Designing a nanobody against an arsenate reductase family protein

The target is an arsenate reductase family protein, or possibly one domain of it. The site is a largely helical surface where glutamates lie among hydrophobic side chains.

Target sequence: MYDFYEYPKCSTCRKAKATLDNLDIDYKAIDIKLNPPTAEQFEKWFEEVPVKKFFNTSGLVYREMGLKDKLADLNEHEAAELLASNGMLVKRPLMVKDNKIVLIGFKEEAYQALAQ

Starting nanobody (VHH) sequence: DVQLVESGGGLVQAGGSLRLSCAASGFTFTIILEYWGRQAPGKGREWVSGINGITGHIAYASSVKGRFTISRDNAKNTLYLQMNNLKPEDTALYYCVKWVLGLGGGGLSYSLFSYWGQGTQVTVSS

Modelled complex:
Amino acid sequence: MYDFYEYPKCSTCRKAKATLDNLDIDYKAIDIKLNPPTAEQFEKWFEEVPVKKFFNTSGLVYREMGLKDKLADLNEHEAAELLASNGMLVKRPLMVKDNKIVLIGFKEEAYQALAQ
Amino acid sequence: DVQLVESGGGLVQAGGSLRLSCAASGFTFTIILEYWGRQAPGKGREWVSGINGITGHIAYASSVKGRFTISRDNAKNTLYLQMNNLKPEDTALYYCVKWVLGLGGGGLSYSLFSYWGQGTQVTVSS
Repeated sequence: MYDFYEYPKCSTCRKAKATLDNLDIDYKAIDIKLNPPTAEQFEKWFEEVPVKKFFNTSGLVYREMGLKDKLADLNEHEAAELLASNGMLVKRPLMVKDNKIVLIGFKEEAYQALAQ
Repeated sequence: DVQLVESGGGLVQAGGSLRLSCAASGFTFTIILEYWGRQAPGKGREWVSGINGITGHIAYASSVKGRFTISRDNAKNTLYLQMNNLKPEDTALYYCVKWVLGLGGGGLSYSLFSYWGQGTQVTVSS
């Protein structure tokens, strides 16, 4: 069973969720604003995925904090704590299984591959 | 203007203890992250321990876990690092860092700023 981190008001997340339902894939939906991943989870995922991939760089919070010019100055501990402090900074949707990052963002082909 | 001033460093024998302080002065903004880092001679910077100002989460580098304790006194606007069972490899310049959210130039937007102290020297003799 997958953990599916979403923001319910996000149209991309709604498309991803509909795709999972159509593929009959078991998942637990988690509202990323209310229950973002922990700093410890992000630090584990950073071992396999670049830090920047987890930031919602098109998001309003990212832009308002001026993070484009600051991201290179954050170490991994700082980045993990920042992402955990505000779920609207986090790129969504996320697909997680067994505390491992499976997919970041939505691509229909990647989601369909999960059913194979 | 925000200033961070570290104190409490010095020369100590292996196995000893020191308590570092990082006092903030000037106007303060919302503190997002605060931490201690260290830099040994000829080495890169090492993150040591931090407090998340939003979640309250405290974390330690594996090299100091169980020996160092980070804390904060909000009334004094001071961050502390209690260092016990010190080893020669703990010898370094210790500095504090704060990431804060404050108003950016040009109006209604705000931005993330970092402030860094100059550091306090810790030397552990064997």

All structures and outcomes here are computed, so stronger and weaker refer to predictions rather than measured affinities. Residues are numbered sequentially along each chain, not by an antibody scheme. Every mutation is in the binder, and each mutant is made from and compared with the parent, the best design so far.

Problem: What happens when Leu33 to Ile in CDR1 is combined with Phe113 to Leu in CDR3?

Solution: This mutant is expected to be a much stronger binder and becomes the parent. Leu33 rests against the target's Glu78 and Glu81, and Ile33 keeps both while also reaching Leu82. Leu113 just grazes the target's Lys70, where Phe113 has no lasting contact, and the binder's Asn52, Thr55 and Trp99 lose some packing. Isoleucine's branching may fit better beside Leu82, but either mutation could account for the gain.

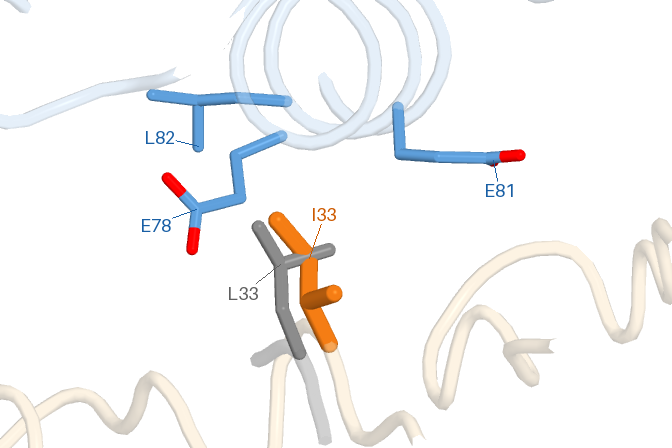
Leu33 to Ile near the target's Glu78, Glu81 and Leu82, with the old side chain gray, the new one orange and target residues blue. The close-ups each come from a single predicted structure, whose polar contacts are dashed; the discussion ignores those that don't recur across predictions.

Problem: How does Tyr35 to Asp in CDR1 fare alongside Thr55 to Pro in CDR2?

Solution: A much weaker binder is expected, so the parent stays. Tyr35 packs against the target's Glu78 and hydrogen bonds to it, while Thr55 only brushes Ala84 and Ser85. The mutant cannot be placed reliably on the target. Aspartate may repel Glu78, and proline may distort CDR2.

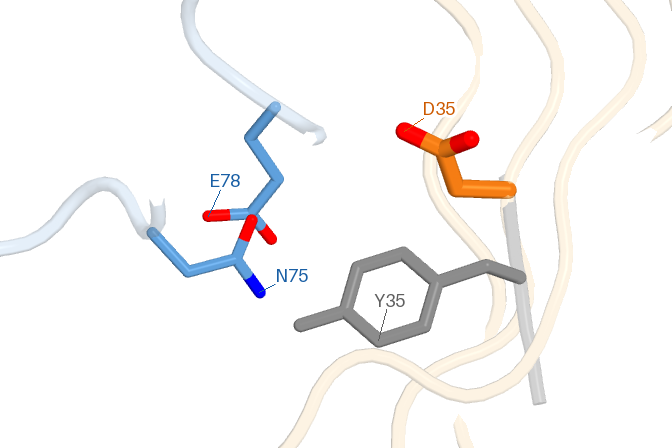
Tyr35 to Asp beside the target's Asn75 and Glu78.

Problem: What follows from Ile33 to Val in CDR1 with Val97 to Asn in CDR3?

Solution: The mutant is expected to be a much weaker binder and is set aside. Val33 keeps the target's Glu81 but loses Glu78 and Leu82, while position 97 skims Glu78 as before. New packing of the binder's Trp99 and Leu112 against the target's Asp73 and Leu67, respectively, does not compensate. Valine may be too short, although Asn97 could also contribute.

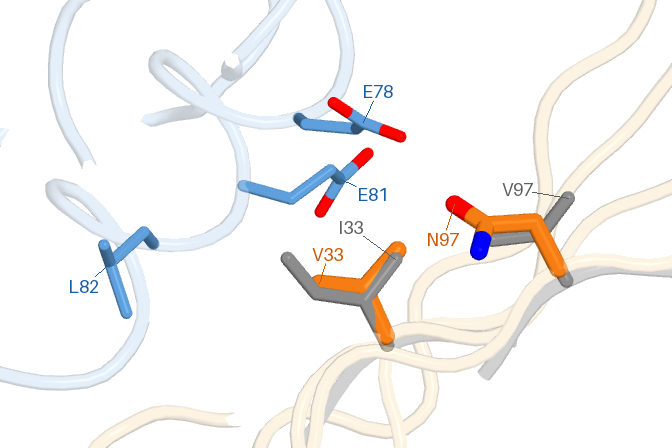
Ile33 to Val and Val97 to Asn with the target's Glu78, Glu81 and Leu82.

Problem: What does Leu112 to Gln in CDR3 do?

Solution: It is expected to make a much weaker binder, and leucine stays. Leu112 packs against the target's Met65, and its backbone hydrogen bonds to Lys70 and to the Met65 backbone. With glutamine, no dependable binding arrangement emerges. Since glutamine offers the same backbone groups, leucine's hydrophobic shape probably helps seat the loop for those bonds.

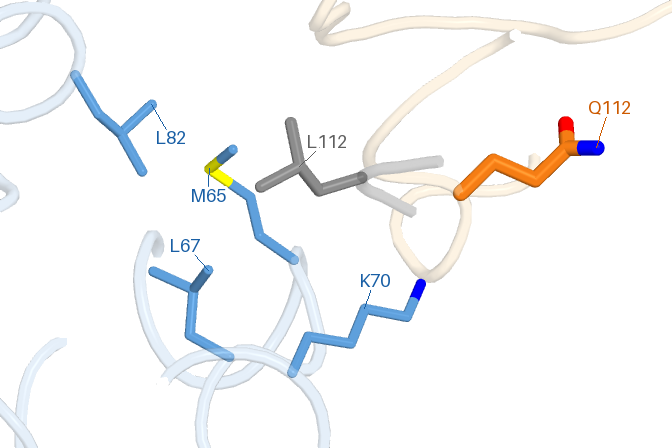
Leu112 to Gln among the target's Met65, Leu67, Lys70 and Leu82.

Problem: What is the effect of Tyr110 to Gly in CDR3?

Solution: A stronger binder is expected, and Gly110 is carried forward. Both residues make only glancing contact with the target's Glu64 and Met65, but the binder's Leu112 now packs against the target's Leu67 too. Removing the bulky ring may let the loop settle closer.

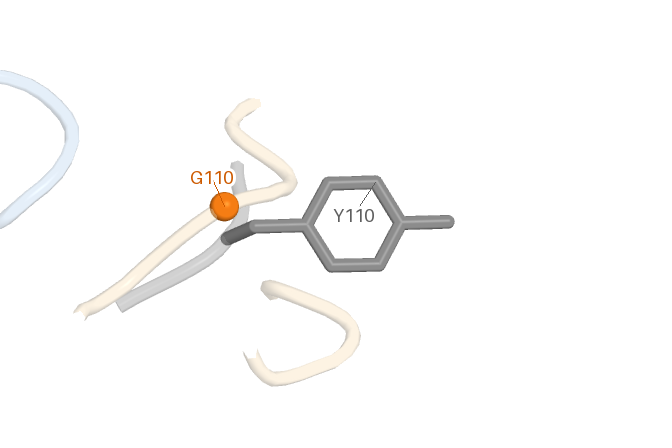
Tyr110 to Gly, with no target residue near enough to be drawn.

Problem: How does Gly110 to Asn, at that same position, compare?

Solution: Predicted binding is about the same, so the parent keeps glycine. Asn110 likewise only skims the target's Glu64 and Met65. This suggests that the earlier gain comes from losing tyrosine rather than from glycine's special flexibility.

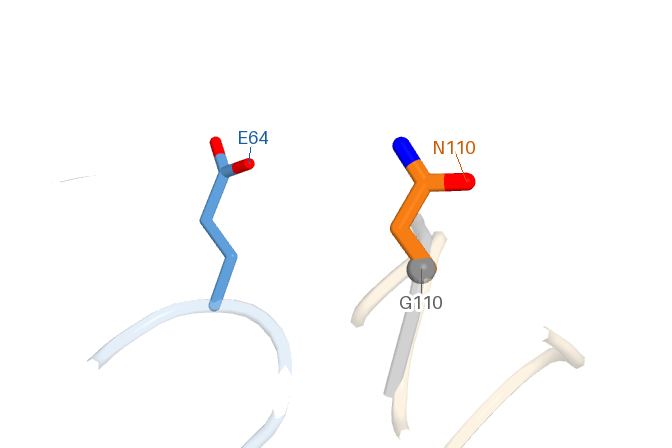
Gly110 to Asn near the target's Glu64.

Problem: What comes of pairing Tyr35 to Lys in CDR1 with Leu112 to Ile in CDR3?

Solution: The pair is expected to give a much weaker binder and is dropped. In the parent, Tyr35 hydrogen bonds to the target's Glu78, and Leu112 nestles among Met65, Leu67 and Leu82. The mutant has no reliable modelled position. Lysine complements glutamate's charge but lacks the ring, and isoleucine is hydrophobic but differently branched, so shape may matter at either position.

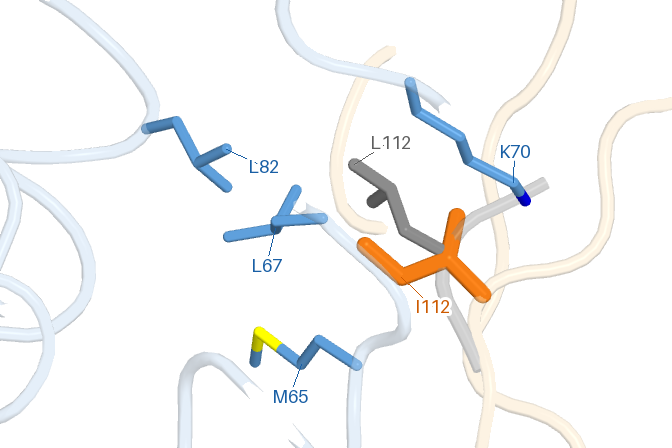
Leu112 to Ile with the target's Met65, Leu67, Lys70 and Leu82.

Problem: What if CDR2 receives both Thr55 to Val and His57 to Arg?

Solution: This is expected to be a weaker binder, leaving the parent in place. His57 hydrogen bonds to and packs against the target's Glu40 and Glu81. Arg57 forms salt bridges with both but packs only against Glu40. Val55, like threonine, brushes the target's Ala84 and Ser85, and the binder's Ile32 gains packing against Leu82. Histidine's compact fit may be worth more than added charge, though Val55 may share responsibility.

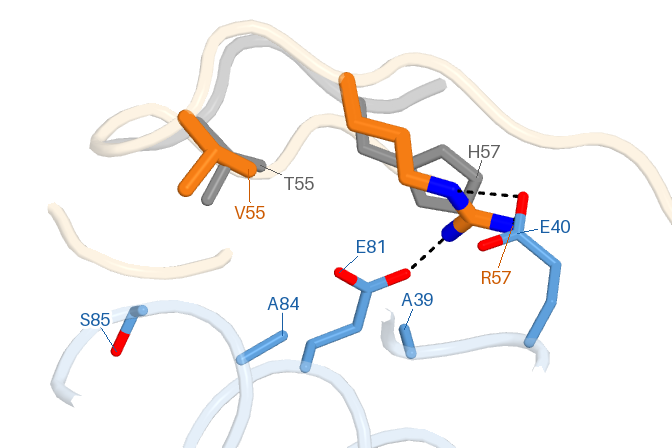
His57 to Arg and Thr55 to Val near the target's Glu40, Glu81, Ala84 and Ser85.

Problem: How do Thr55 to Leu in CDR2 and Leu112 to Tyr in CDR3 behave together?

Solution: A much weaker binder is predicted, and neither mutation is kept. No trustworthy complex emerges to show new contacts. Tyrosine may be too large for leucine's place among the target's Met65, Leu67 and Leu82, but an effect of Leu55 near Ala84 and Ser85 cannot be excluded.

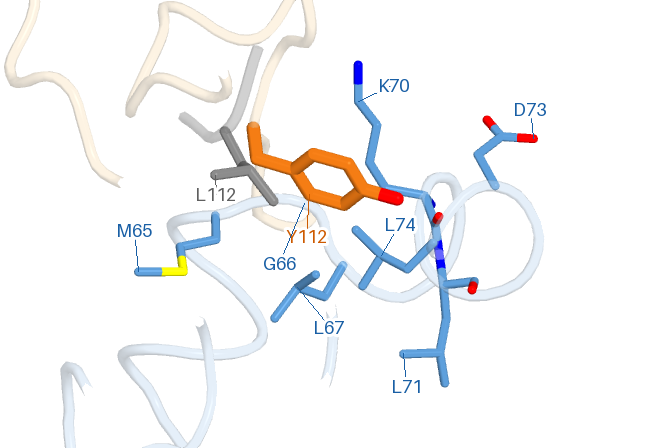
Leu112 to Tyr, laid onto the parent's pose, with target residues including Met65, Leu67, Lys70 and Leu74.

Problem: What about Leu112 to Asn alone?

Solution: The mutant is expected to be a much weaker binder, so Leu112 remains. As with glutamine, its position on the target is uncertain. A polar amide seems a poor substitute for leucine against the target's hydrophobic Met65, Leu67 and Leu82.

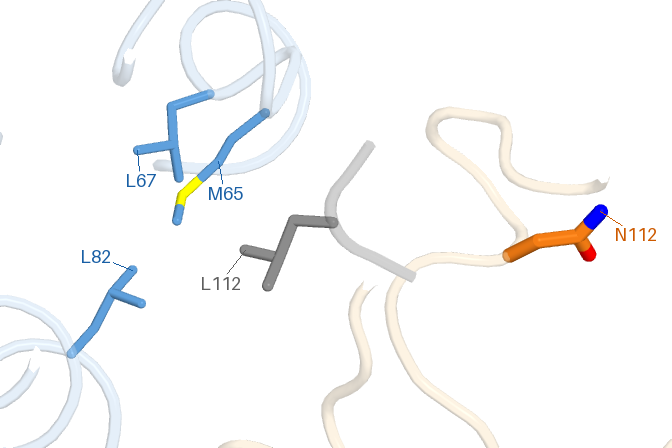
Leu112 to Asn, laid onto the parent's pose, beside the target's Met65, Leu67 and Leu82.

Problem: How does the design respond to Leu108 to Gly in CDR3?

Solution: It is expected to bind about equally well, and the parent stands. Leu108 has no persistent contact, and Gly108 only grazes the target's Glu64, so this side chain appears to contribute little.

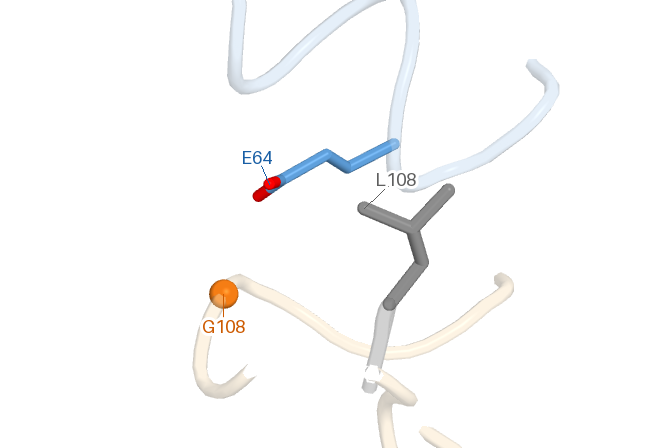
Leu108 to Gly near the target's Glu64, with the parent laid onto the mutant's pose.

Problem: What results from His57 to Gly in CDR2 plus Leu113 to Val in CDR3?

Solution: The expected result is a weaker binder, which is not kept. Gly57 gives up histidine's hydrogen bonds and packing with the target's Glu40 and Glu81. Position 113 still just brushes the target's Lys70, and the binder's Leu112 loses its packing against Leu67. The missing histidine is a plausible cause, but it is not tested alone.

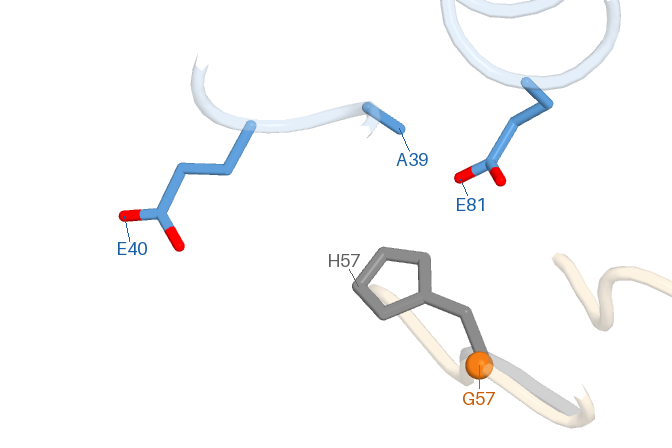
His57 to Gly with the target's Ala39, Glu40 and Glu81.

Problem: Where does Ile32 to Val in CDR1 leave the design?

Solution: Expected binding is essentially unchanged, and isoleucine stays. Either residue touches the target's Leu82 and Ser85 only lightly. The binder's Leu112 again loses the target's Leu67, which suggests that this contact alone is not decisive.

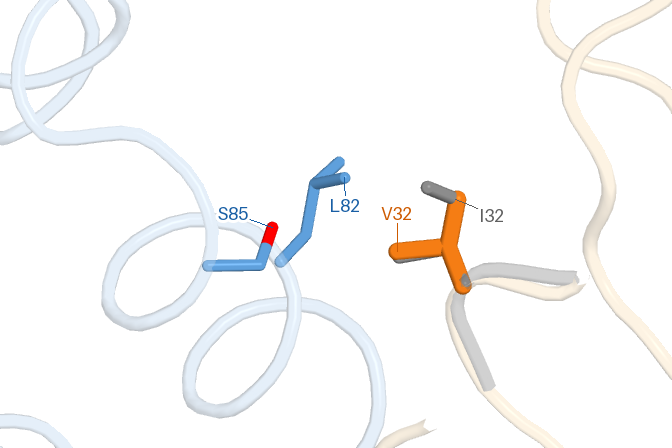
Ile32 to Val beside the target's Leu82 and Ser85.

Problem: What do Thr55 to Tyr in CDR2 and Ser109 to Gly in CDR3 produce?

Solution: They are expected to produce a much weaker binder and are discarded. Tyr55 packs against the target's Ala84 and Ser85, which threonine only skims, while Gly109 loses serine's faint contact with Glu64. Elsewhere the binder's Leu108 gains the target's Glu64, and Leu112 loses Leu67. These mixed changes do not explain so large a drop.

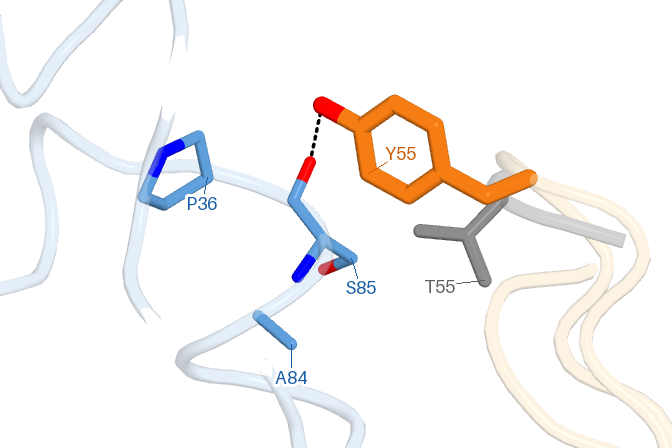
Thr55 to Tyr near the target's Pro36, Ala84 and Ser85.

Problem: What happens with Gly53 to Lys in CDR2 and Ser109 to Val in CDR3?

Solution: This mutant is expected to be a stronger binder and becomes the parent. Where serine merely grazes the target's Glu64, Val109 packs against both Val61 and Glu64. The binder's Ile32 and Thr55 also gain packing against the target's Leu82 and Ser85, respectively. Position 53 has no stable contact before or after, so valine's hydrophobic surface is the likelier explanation, though lysine could act indirectly.

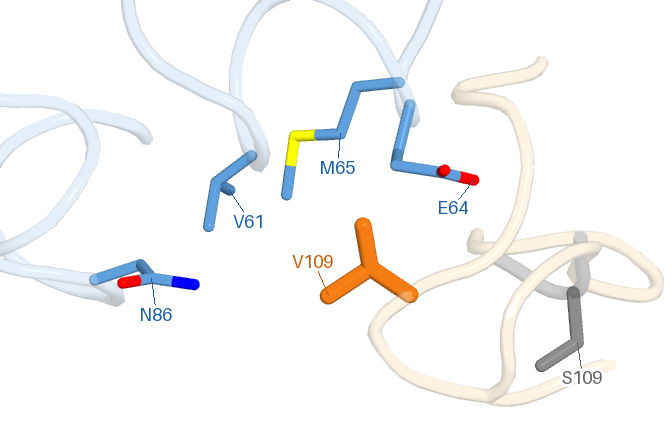
Ser109 to Val near the target's Val61, Glu64, Met65 and Asn86, with the earlier binder laid onto the mutant's pose.

Problem: How does Leu108 to Phe in CDR3 fare?

Solution: A binder of similar strength is expected, so the parent is retained. A light touch on the target's Leu60 gives way to one on Glu64, and the binder's Val109 loses its packing against Glu64. As with glycine, the position seems indifferent to size.

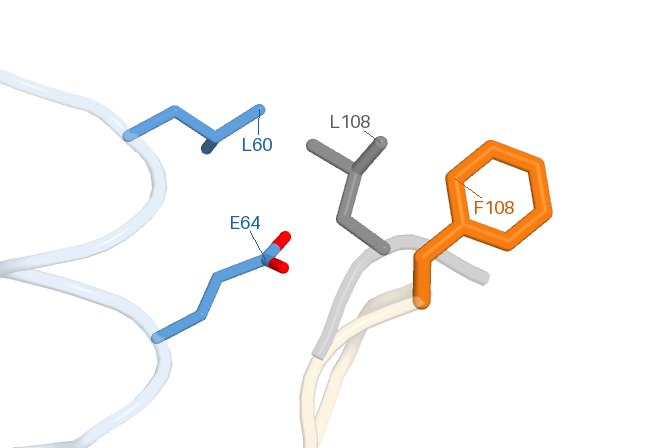
Leu108 to Phe beside the target's Leu60 and Glu64.

The best design overall carries Leu33 to Ile, Gly53 to Lys, Ser109 to Val, Tyr110 to Gly and Phe113 to Leu. It is expected to be a much stronger binder than the starting nanobody, and its interface is predicted with confidence.

Final sequence: DVQLVESGGGLVQAGGSLRLSCAASGFTFTIIIEYWGRQAPGKGREWVSGINKITGHIAYASSVKGRFTISRDNAKNTLYLQMNNLKPEDTALYYCVKWVLGLGGGGLVGSLLSYWGQGTQVTVSS

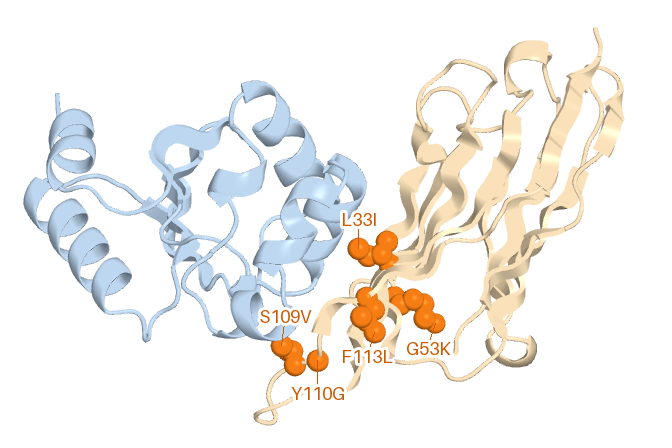
The whole final complex, with the target pale blue, the binder pale orange and side chains that differ from the start as orange spheres.

The predictions favor a binder that covers this target's hydrophobic residues with well-fitted aliphatic side chains. The clearest case is Leu112, which sits against the target's Met65, Leu67 and Leu82 while its backbone bonds to Met65 and Lys70. Ile33 against the target's Glu81 and Leu82, and Val109 against its Val61 and Glu64, are also favored, although each arrives with a second mutation.

Around these, the favored design meets the glutamates with hydrogen bond donors, mostly on rings. The binder's Tyr35 and Trp99 bond to the target's Glu78, Asn52 to Glu81, and His57 to Glu40 and Glu81, though Trp99 and Asn52 are never varied. Binder position 110 does better with glycine or asparagine than with tyrosine, while positions 32 and 108 tolerate the mutations tried.

Above all, the predictions argue against polar amides at binder position 112. On the less certain evidence of paired mutations, they also discourage reshaping Leu112, shortening Ile33, and replacing Tyr35, Thr55 or His57, even where the replacement offers a positive charge to a nearby glutamate.